# A nanobody against ribosomal protein uS19c

A site that mixes hydrocarbon, amides and charges poses an awkward chemical problem. A binder has to cover the oily parts, yet every polar group it covers along the way gives up water and needs some compensation. Such a site was presented by small ribosomal subunit protein uS19c from the CS clade, where helices and neighboring loops placed all these groups close together.

The target sequence was: MPRSIWKGPYVAVNLLQDVVALARKHPEWWNKGRFQGQKAPEVINTYSRASVILPDFLSCRFGIHNGKSFVNIEVQEAMVGHRLGEFAPTKGTPQHKVKDAGTNKKKINPKTGKS

The starting nanobody sequence was: EVKLVESGGGLVQPGGSLRLSCAASGFTSPIVIAGWYRQTPGKQRDLVADITINGRTIYGDSVKGRFTISRDNTKNTVYLQMNSLKPEDTAVYYCAAVNYIRGIEFYWGQGTQVTVSS

All structures and outcomes here were computed rather than measured, so they are plausible predictions that remain untested. Residues are numbered sequentially along each chain, without an antibody numbering scheme. Each mutant was made from, and compared with, the best design so far, which I will call the incumbent.

## CDR3 beside the target's Arg24

We begin with Phe106Glu, in the binder's CDR3 loop, which left predicted binding essentially unchanged. The phenylalanine ring had rested against the target's Val20, Ala23, Arg24 and Trp30. Glutamate gave up that packing and formed a salt bridge with Arg24. Arginine offers both a hydrocarbon stem and a charged tip, and pairing with the tip apparently made up for the missing ring. The starting design remained the incumbent.

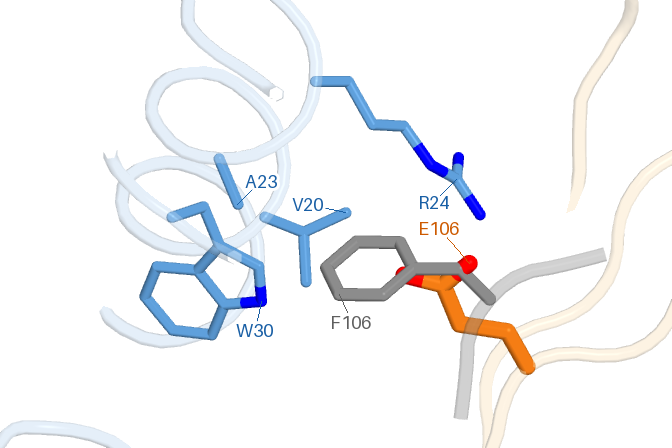
Phe106Glu is shown with the old side chain in gray, the new one in orange, and target residues Val20, Ala23, Arg24 and Trp30 in blue. Here and below, any dashes link polar atoms that lie close in one sampled model; only those that persist from model to model count as bonds in the text.

At the same position, Phe106Ile reduced predicted binding. Isoleucine only grazed the target patch that the ring had covered. Elsewhere, binder Ile104 picked up target Phe57, while binder Ile33 lost target Val20. Being hydrophobic was probably insufficient here, since isoleucine had neither the reach of a ring nor a charge to offer Arg24. Phenylalanine stayed.

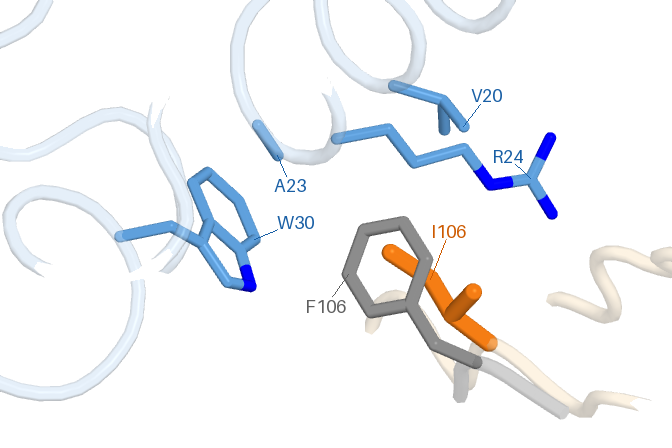
Phe106Ile is shown beside the target's Val20, Ala23, Arg24 and Trp30.

## CDR2 and the polar face of the helix

In CDR2, Ile58His lowered predicted affinity. Isoleucine had lain against the target's Gln17, whereas the histidine mutant could not be placed reliably, leaving no new contacts to interpret. A flat, polar ring may have been a poor substitute for that aliphatic surface. The mutation was dropped.

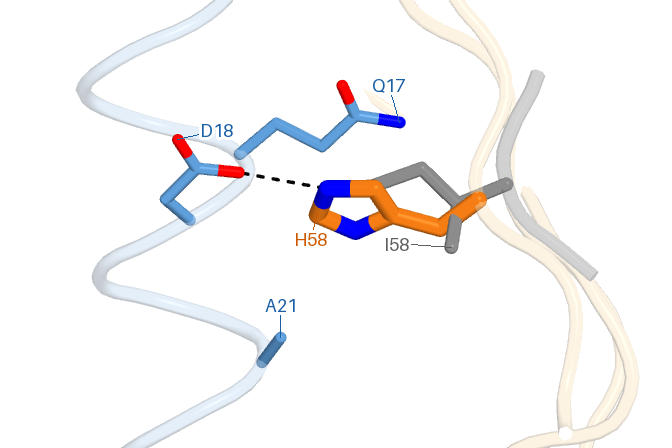
Ile58His appears with target residues Gln17, Asp18 and Ala21.

With Thr52Asn, also in CDR2, the modelled interaction got much stronger. Threonine had packed against the target's Val13 and Gln17. Asparagine preserved that packing and added hydrogen bonds to the target's Asn14 and Gln17. Its amide reaches farther than threonine's hydroxyl and has separate donor and acceptor groups, which likely suited a surface bearing amides of its own. This mutant became the incumbent.

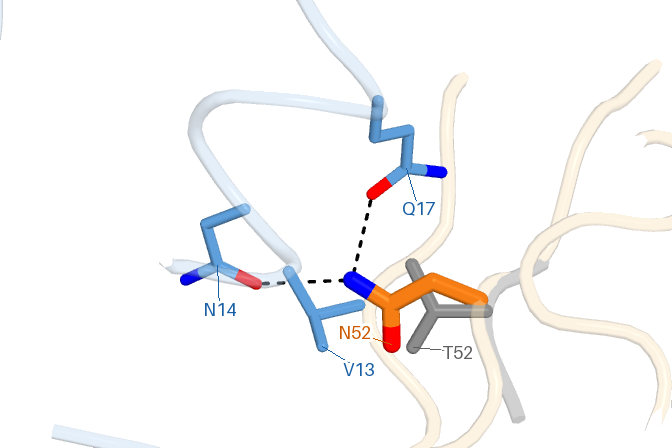
Thr52Asn is drawn with the target's Val13, Asn14 and Gln17.

Asn52Pro, made from that new incumbent, was predicted to be severely damaging. Proline still touched target Val13 and Gln17, but its ring could not supply the hydrogen bonds to Asn14 and Gln17. The losses spread: binder Ile33 left target Val20, binder Ile53 left target Val13, and binder Arg56 lost its hydrogen bond to the Asn14 backbone. A new hydrogen bond from binder Tyr37 to target Arg24 evidently did not compensate, and Asn52 was retained.

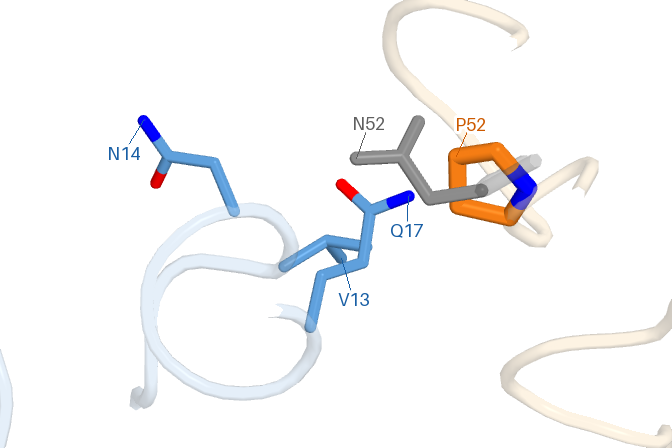
Asn52Pro is shown against target residues Val13, Asn14 and Gln17.

Next door in the binder, Ile51Thr was predicted to be tolerated, with no real gain or loss. Both side chains lay at the very edge of contact with the target's Gln17, so the change in polarity probably mattered little to the interface. The incumbent kept isoleucine.

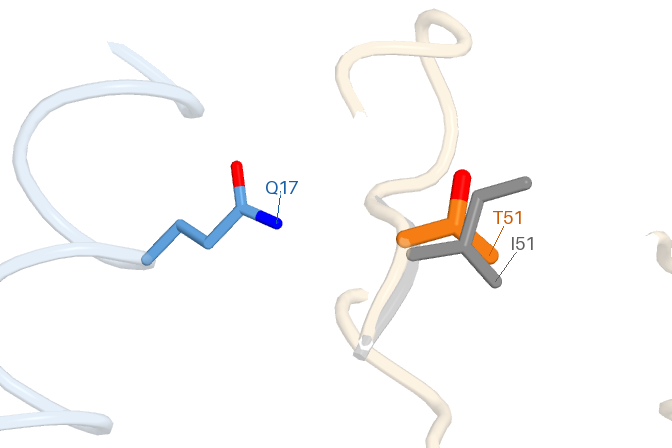
Ile51Thr appears alongside the target's Gln17.

Thr57Ser left predicted affinity about where it had been. The binder's threonine had only brushed target Gln17, and serine did the same. The methyl group that distinguishes them seemed to contribute little, and the mutation was not carried forward.

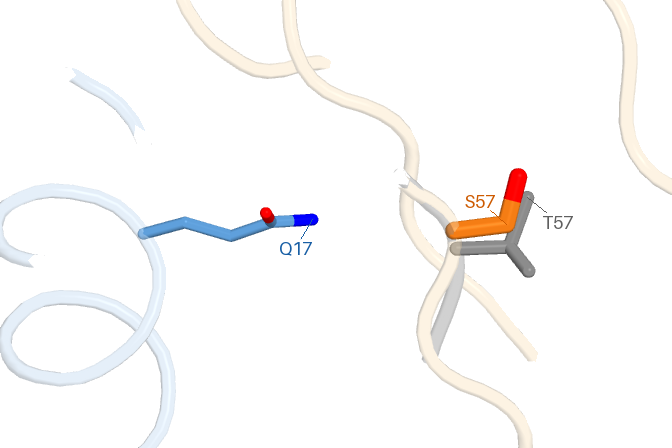
Thr57Ser is drawn with target residue Gln17.

Arg56Thr was expected to reduce affinity. The binder's arginine had leaned on target Asn14, hydrogen-bonded to that residue's backbone and to Gln17, and formed a salt bridge with Asp18. Threonine made a hydrogen bond to Asn14 and preserved the one from its own backbone to Gln17, but the rest disappeared. A short, neutral side chain presumably could not span this polar stretch or answer its negative charge, so Arg56 stayed.

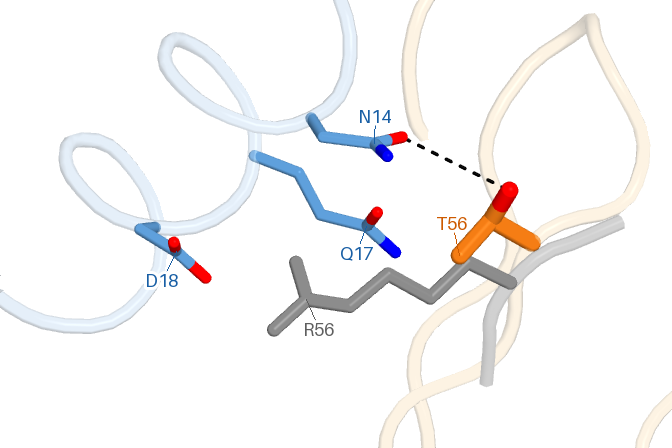
Arg56Thr is shown with the target's Asn14, Gln17 and Asp18.

## CDR1 and the flanks of the site

In CDR1, Val32Asp improved predicted binding. Valine had contacted the target's Trp6, while aspartate sat against Leu16. Other binder residues gained packing too: Asp50 against target Gln17, and Tyr100 against target Gly8 and Pro9. No salt bridge appeared to account for the benefit of a charge, so the effect may have been indirect, through the way the loops settled onto the target. This mutant, carrying Val32Asp/Thr52Asn, became the incumbent.

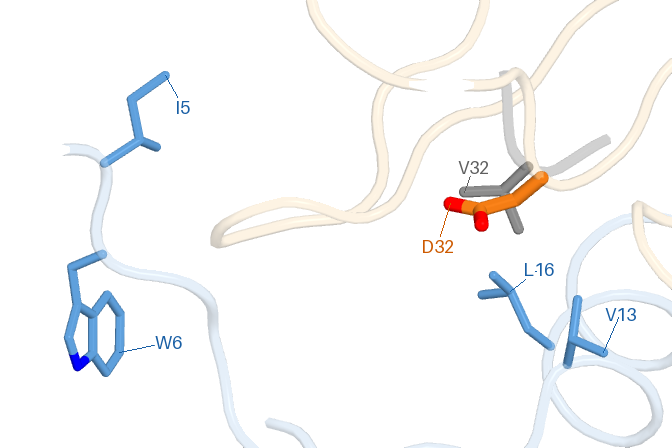
Val32Asp appears with target residues Ile5, Trp6, Val13 and Leu16.

Back in CDR3, Phe106Asp made no appreciable difference to predicted binding. As glutamate had done, aspartate exchanged the ring's packing on target Val20, Ala23, Arg24 and Trp30 for a salt bridge with Arg24. This time the backbones of binder Ala97 and Tyr107 also lost their hydrogen bonds to that arginine. The charge pair again seemed to cover the cost without adding anything, and Phe106 remained.

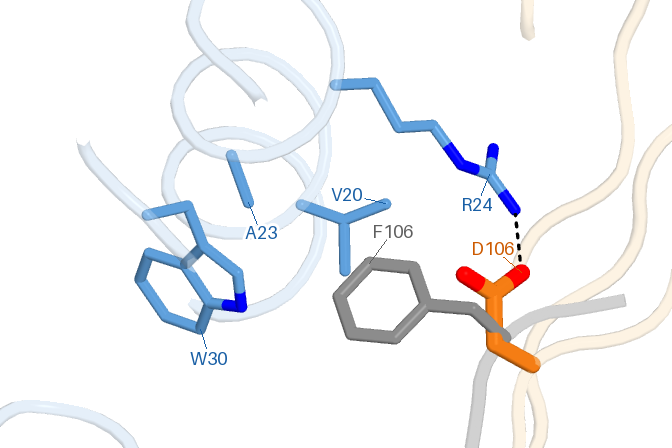
Phe106Asp is drawn among the target's Val20, Ala23, Arg24 and Trp30.

With Ile58Lys in CDR2, predicted affinity was far lower. Lysine maintained the packing against target Gln17 and even added a salt bridge with Asp18, so the local contacts did not explain the result. Farther away, binder Arg102 lost target Trp6, and the backbone of binder Tyr107 lost its hydrogen bond to target Arg24. Taken with histidine, this suggested a preference for a compact, nonpolar side chain, and isoleucine was kept.

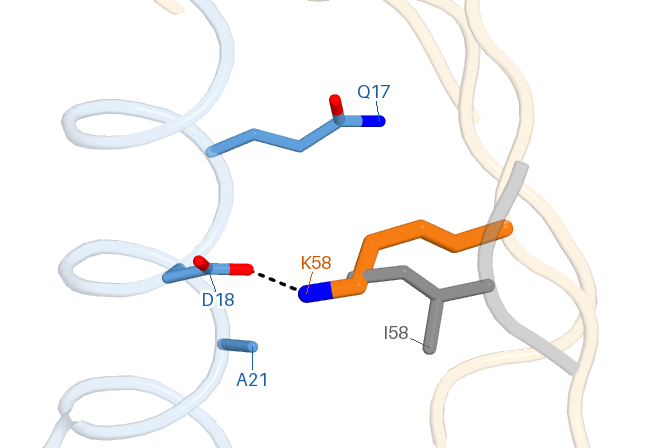
Ile58Lys is shown beside target residues Gln17, Asp18 and Ala21.

The CDR1 mutation Ser29Phe was predicted to be neutral. Neither the small serine nor the large phenylalanine made lasting contact with the target. Extra hydrophobic surface usually helps only when there is something to cover, and the incumbent stood.

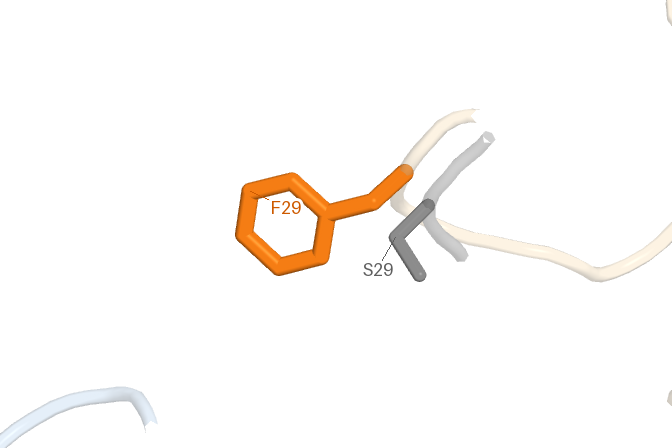
Ser29Phe is shown with no target residue near enough to be drawn.

Ile33Leu, in the same loop, made the modelled interaction much weaker. Both isomers touched the target's Leu16, Gln17 and Val20, so the visible differences lay elsewhere. Binder Tyr100 gained target Leu16 but lost Gly8 and Pro9, and the backbone of binder Ala97 lost its hydrogen bond to target Arg24. Moving the side chain's branch point may have altered how CDR3 was seated. Ile33 was retained.

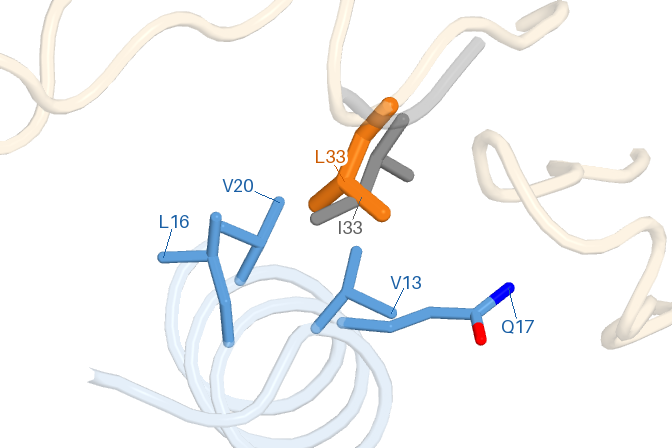
Ile33Leu appears with the target's Val13, Leu16, Gln17 and Val20.

## Side chains and backbone in CDR2 and CDR3

Asn52Arg sharply reduced predicted binding. The binder's asparagine had fitted against target Val13 and Gln17 while hydrogen-bonding to Asn14 and Gln17; with arginine, no dependable bound arrangement emerged. Arginine is an able hydrogen-bond donor, but it was perhaps too long for partners so close at hand. The incumbent was unchanged.

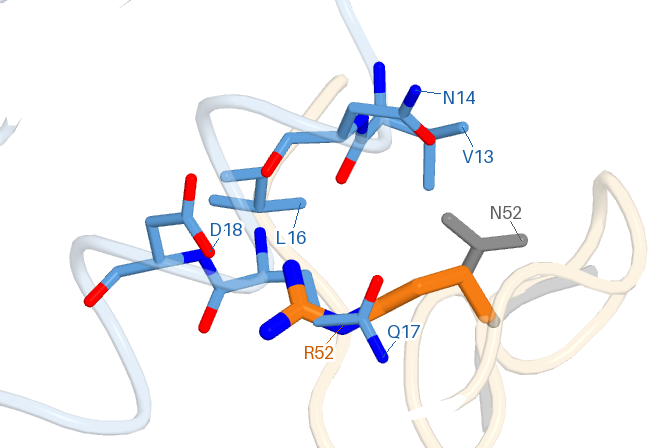
Asn52Arg is overlaid on the incumbent's pose, with target residues Val13, Asn14, Leu16, Gln17 and Asp18.

In CDR3, Ile104Leu left the modelled interaction about as strong as before. Isoleucine had nestled against the target's Leu16, Leu54 and Asp56. Leucine contacted Trp30 and Asp56 and preserved the hydrogen bond from its backbone to Asp56, while binder Tyr100 took up contact with Leu16. Unlike position 33, this position seemed able to accommodate either isomer. With nothing gained, isoleucine stayed.

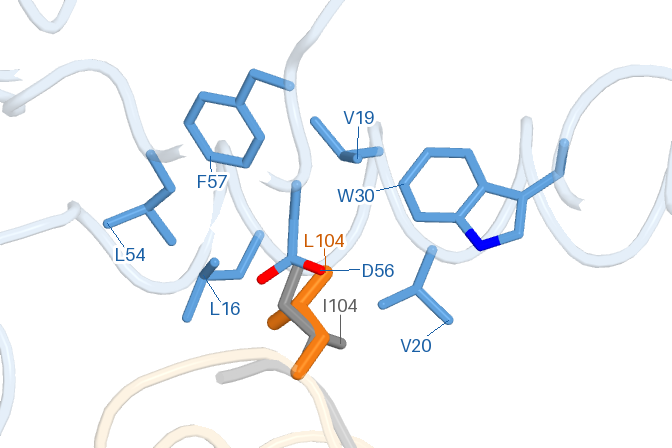
Ile104Leu is drawn among target residues including Leu16, Trp30, Leu54 and Asp56.

For Asn52Tyr, predicted affinity was much lower. The mutant had no trustworthy placement on the target, so any explanation is tentative. A bulky ring would probably struggle to fit beside target Val13, and its distant hydroxyl would be poorly placed to reproduce asparagine's hydrogen bonds to Asn14 and Gln17. The mutation was set aside.

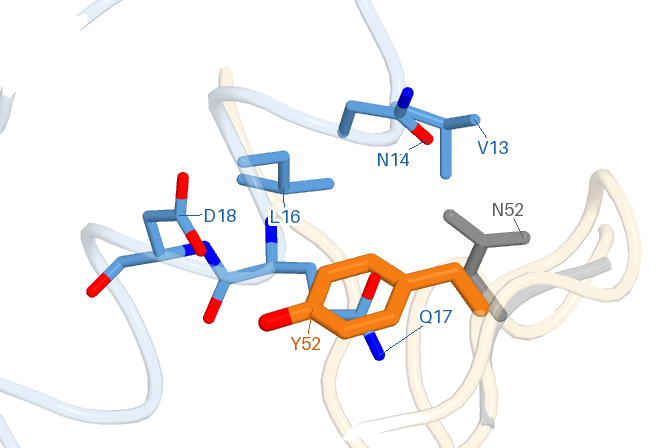
Asn52Tyr is superimposed on the incumbent's pose beside the target's Val13, Asn14, Leu16, Gln17 and Asp18.

Tyr107Pro, in CDR3, was predicted to be highly damaging. Tyrosine had engaged target Arg24 through a backbone hydrogen bond, and proline made no persistent target contact. Binder Asp50 also lost its hydrogen bond to target Gln17, and binder Ile101 lost its backbone pairing with target Gly8. Binder Tyr100 left Gly8 and gained Leu16. Proline restricts backbone geometry, so it plausibly distorted the loop. Tyr107 was kept.

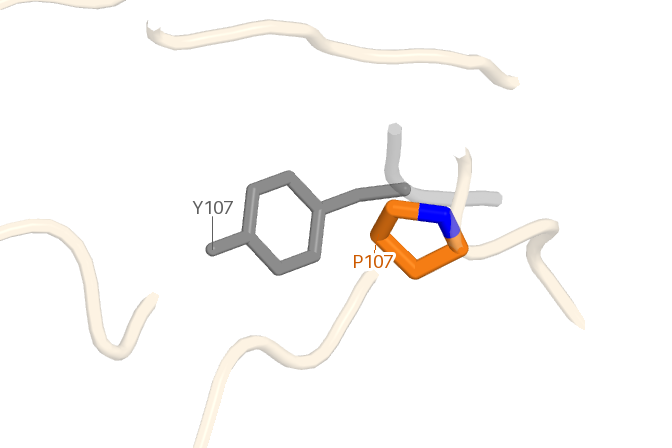
Tyr107Pro is shown alone, with no target residue close enough to include.

Asn52Asp was expected to reduce affinity greatly. Where asparagine had hydrogen-bonded to target Asn14 and Gln17, the aspartate mutant yielded no reliable complex to inspect. The two side chains are nearly the same size, which pointed to chemistry as the likely cause. Aspartate lacks the amide's donor group and would bring a negative charge toward a helix already bearing Asp18. Asparagine remained.

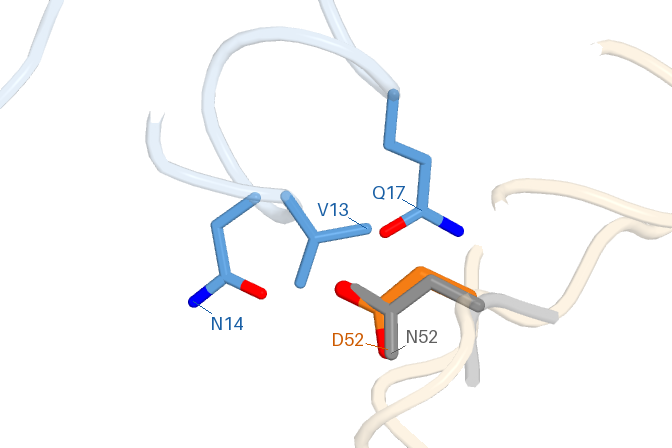
Asn52Asp is laid onto the incumbent's pose with target residues Val13, Asn14 and Gln17.

## The whole interface

The best design overall carried Val32Asp/Thr52Asn. Its predicted binding was greatly improved over the start, and its interface was modelled with confidence.

Its sequence was: EVKLVESGGGLVQPGGSLRLSCAASGFTSPIDIAGWYRQTPGKQRDLVADININGRTIYGDSVKGRFTISRDNTKNTVYLQMNSLKPEDTAVYYCAAVNYIRGIEFYWGQGTQVTVSS

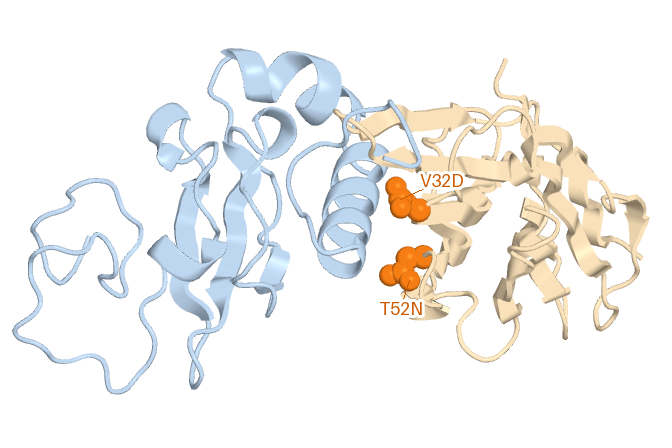
The whole final complex is shown with the target in pale blue, the binder in pale orange, and the side chains changed by Val32Asp/Thr52Asn as orange spheres.

So what did this target want from a binder? Opposite its Asn14, Gln17 and Asp18, the predictions favored a small, neutral amide at binder position 52 and a long, positive arginine at 56, with nonpolar isoleucine at 58. Over the target's Leu16 and Val20, they favored isoleucine at 33, with aspartate preferred to valine next door at 32.

In CDR3, the favored arrangement kept Tyr100 against the target's Gly8 and Pro9, along with hydrogen bonds from the binder's backbone to target Gly8, Arg24 and Asp56. Position 104 accepted isoleucine or leucine. Position 106 accepted either a phenylalanine covering the patch around target Arg24 or an acid pairing with its charge. The mutations tried at peripheral positions 29, 51 and 57 made little difference.

The predictions argued against bulk or charge at binder position 52, proline at 52 or 107, threonine at 56, histidine or lysine at 58, isoleucine at 106, and even the seemingly conservative leucine at 33.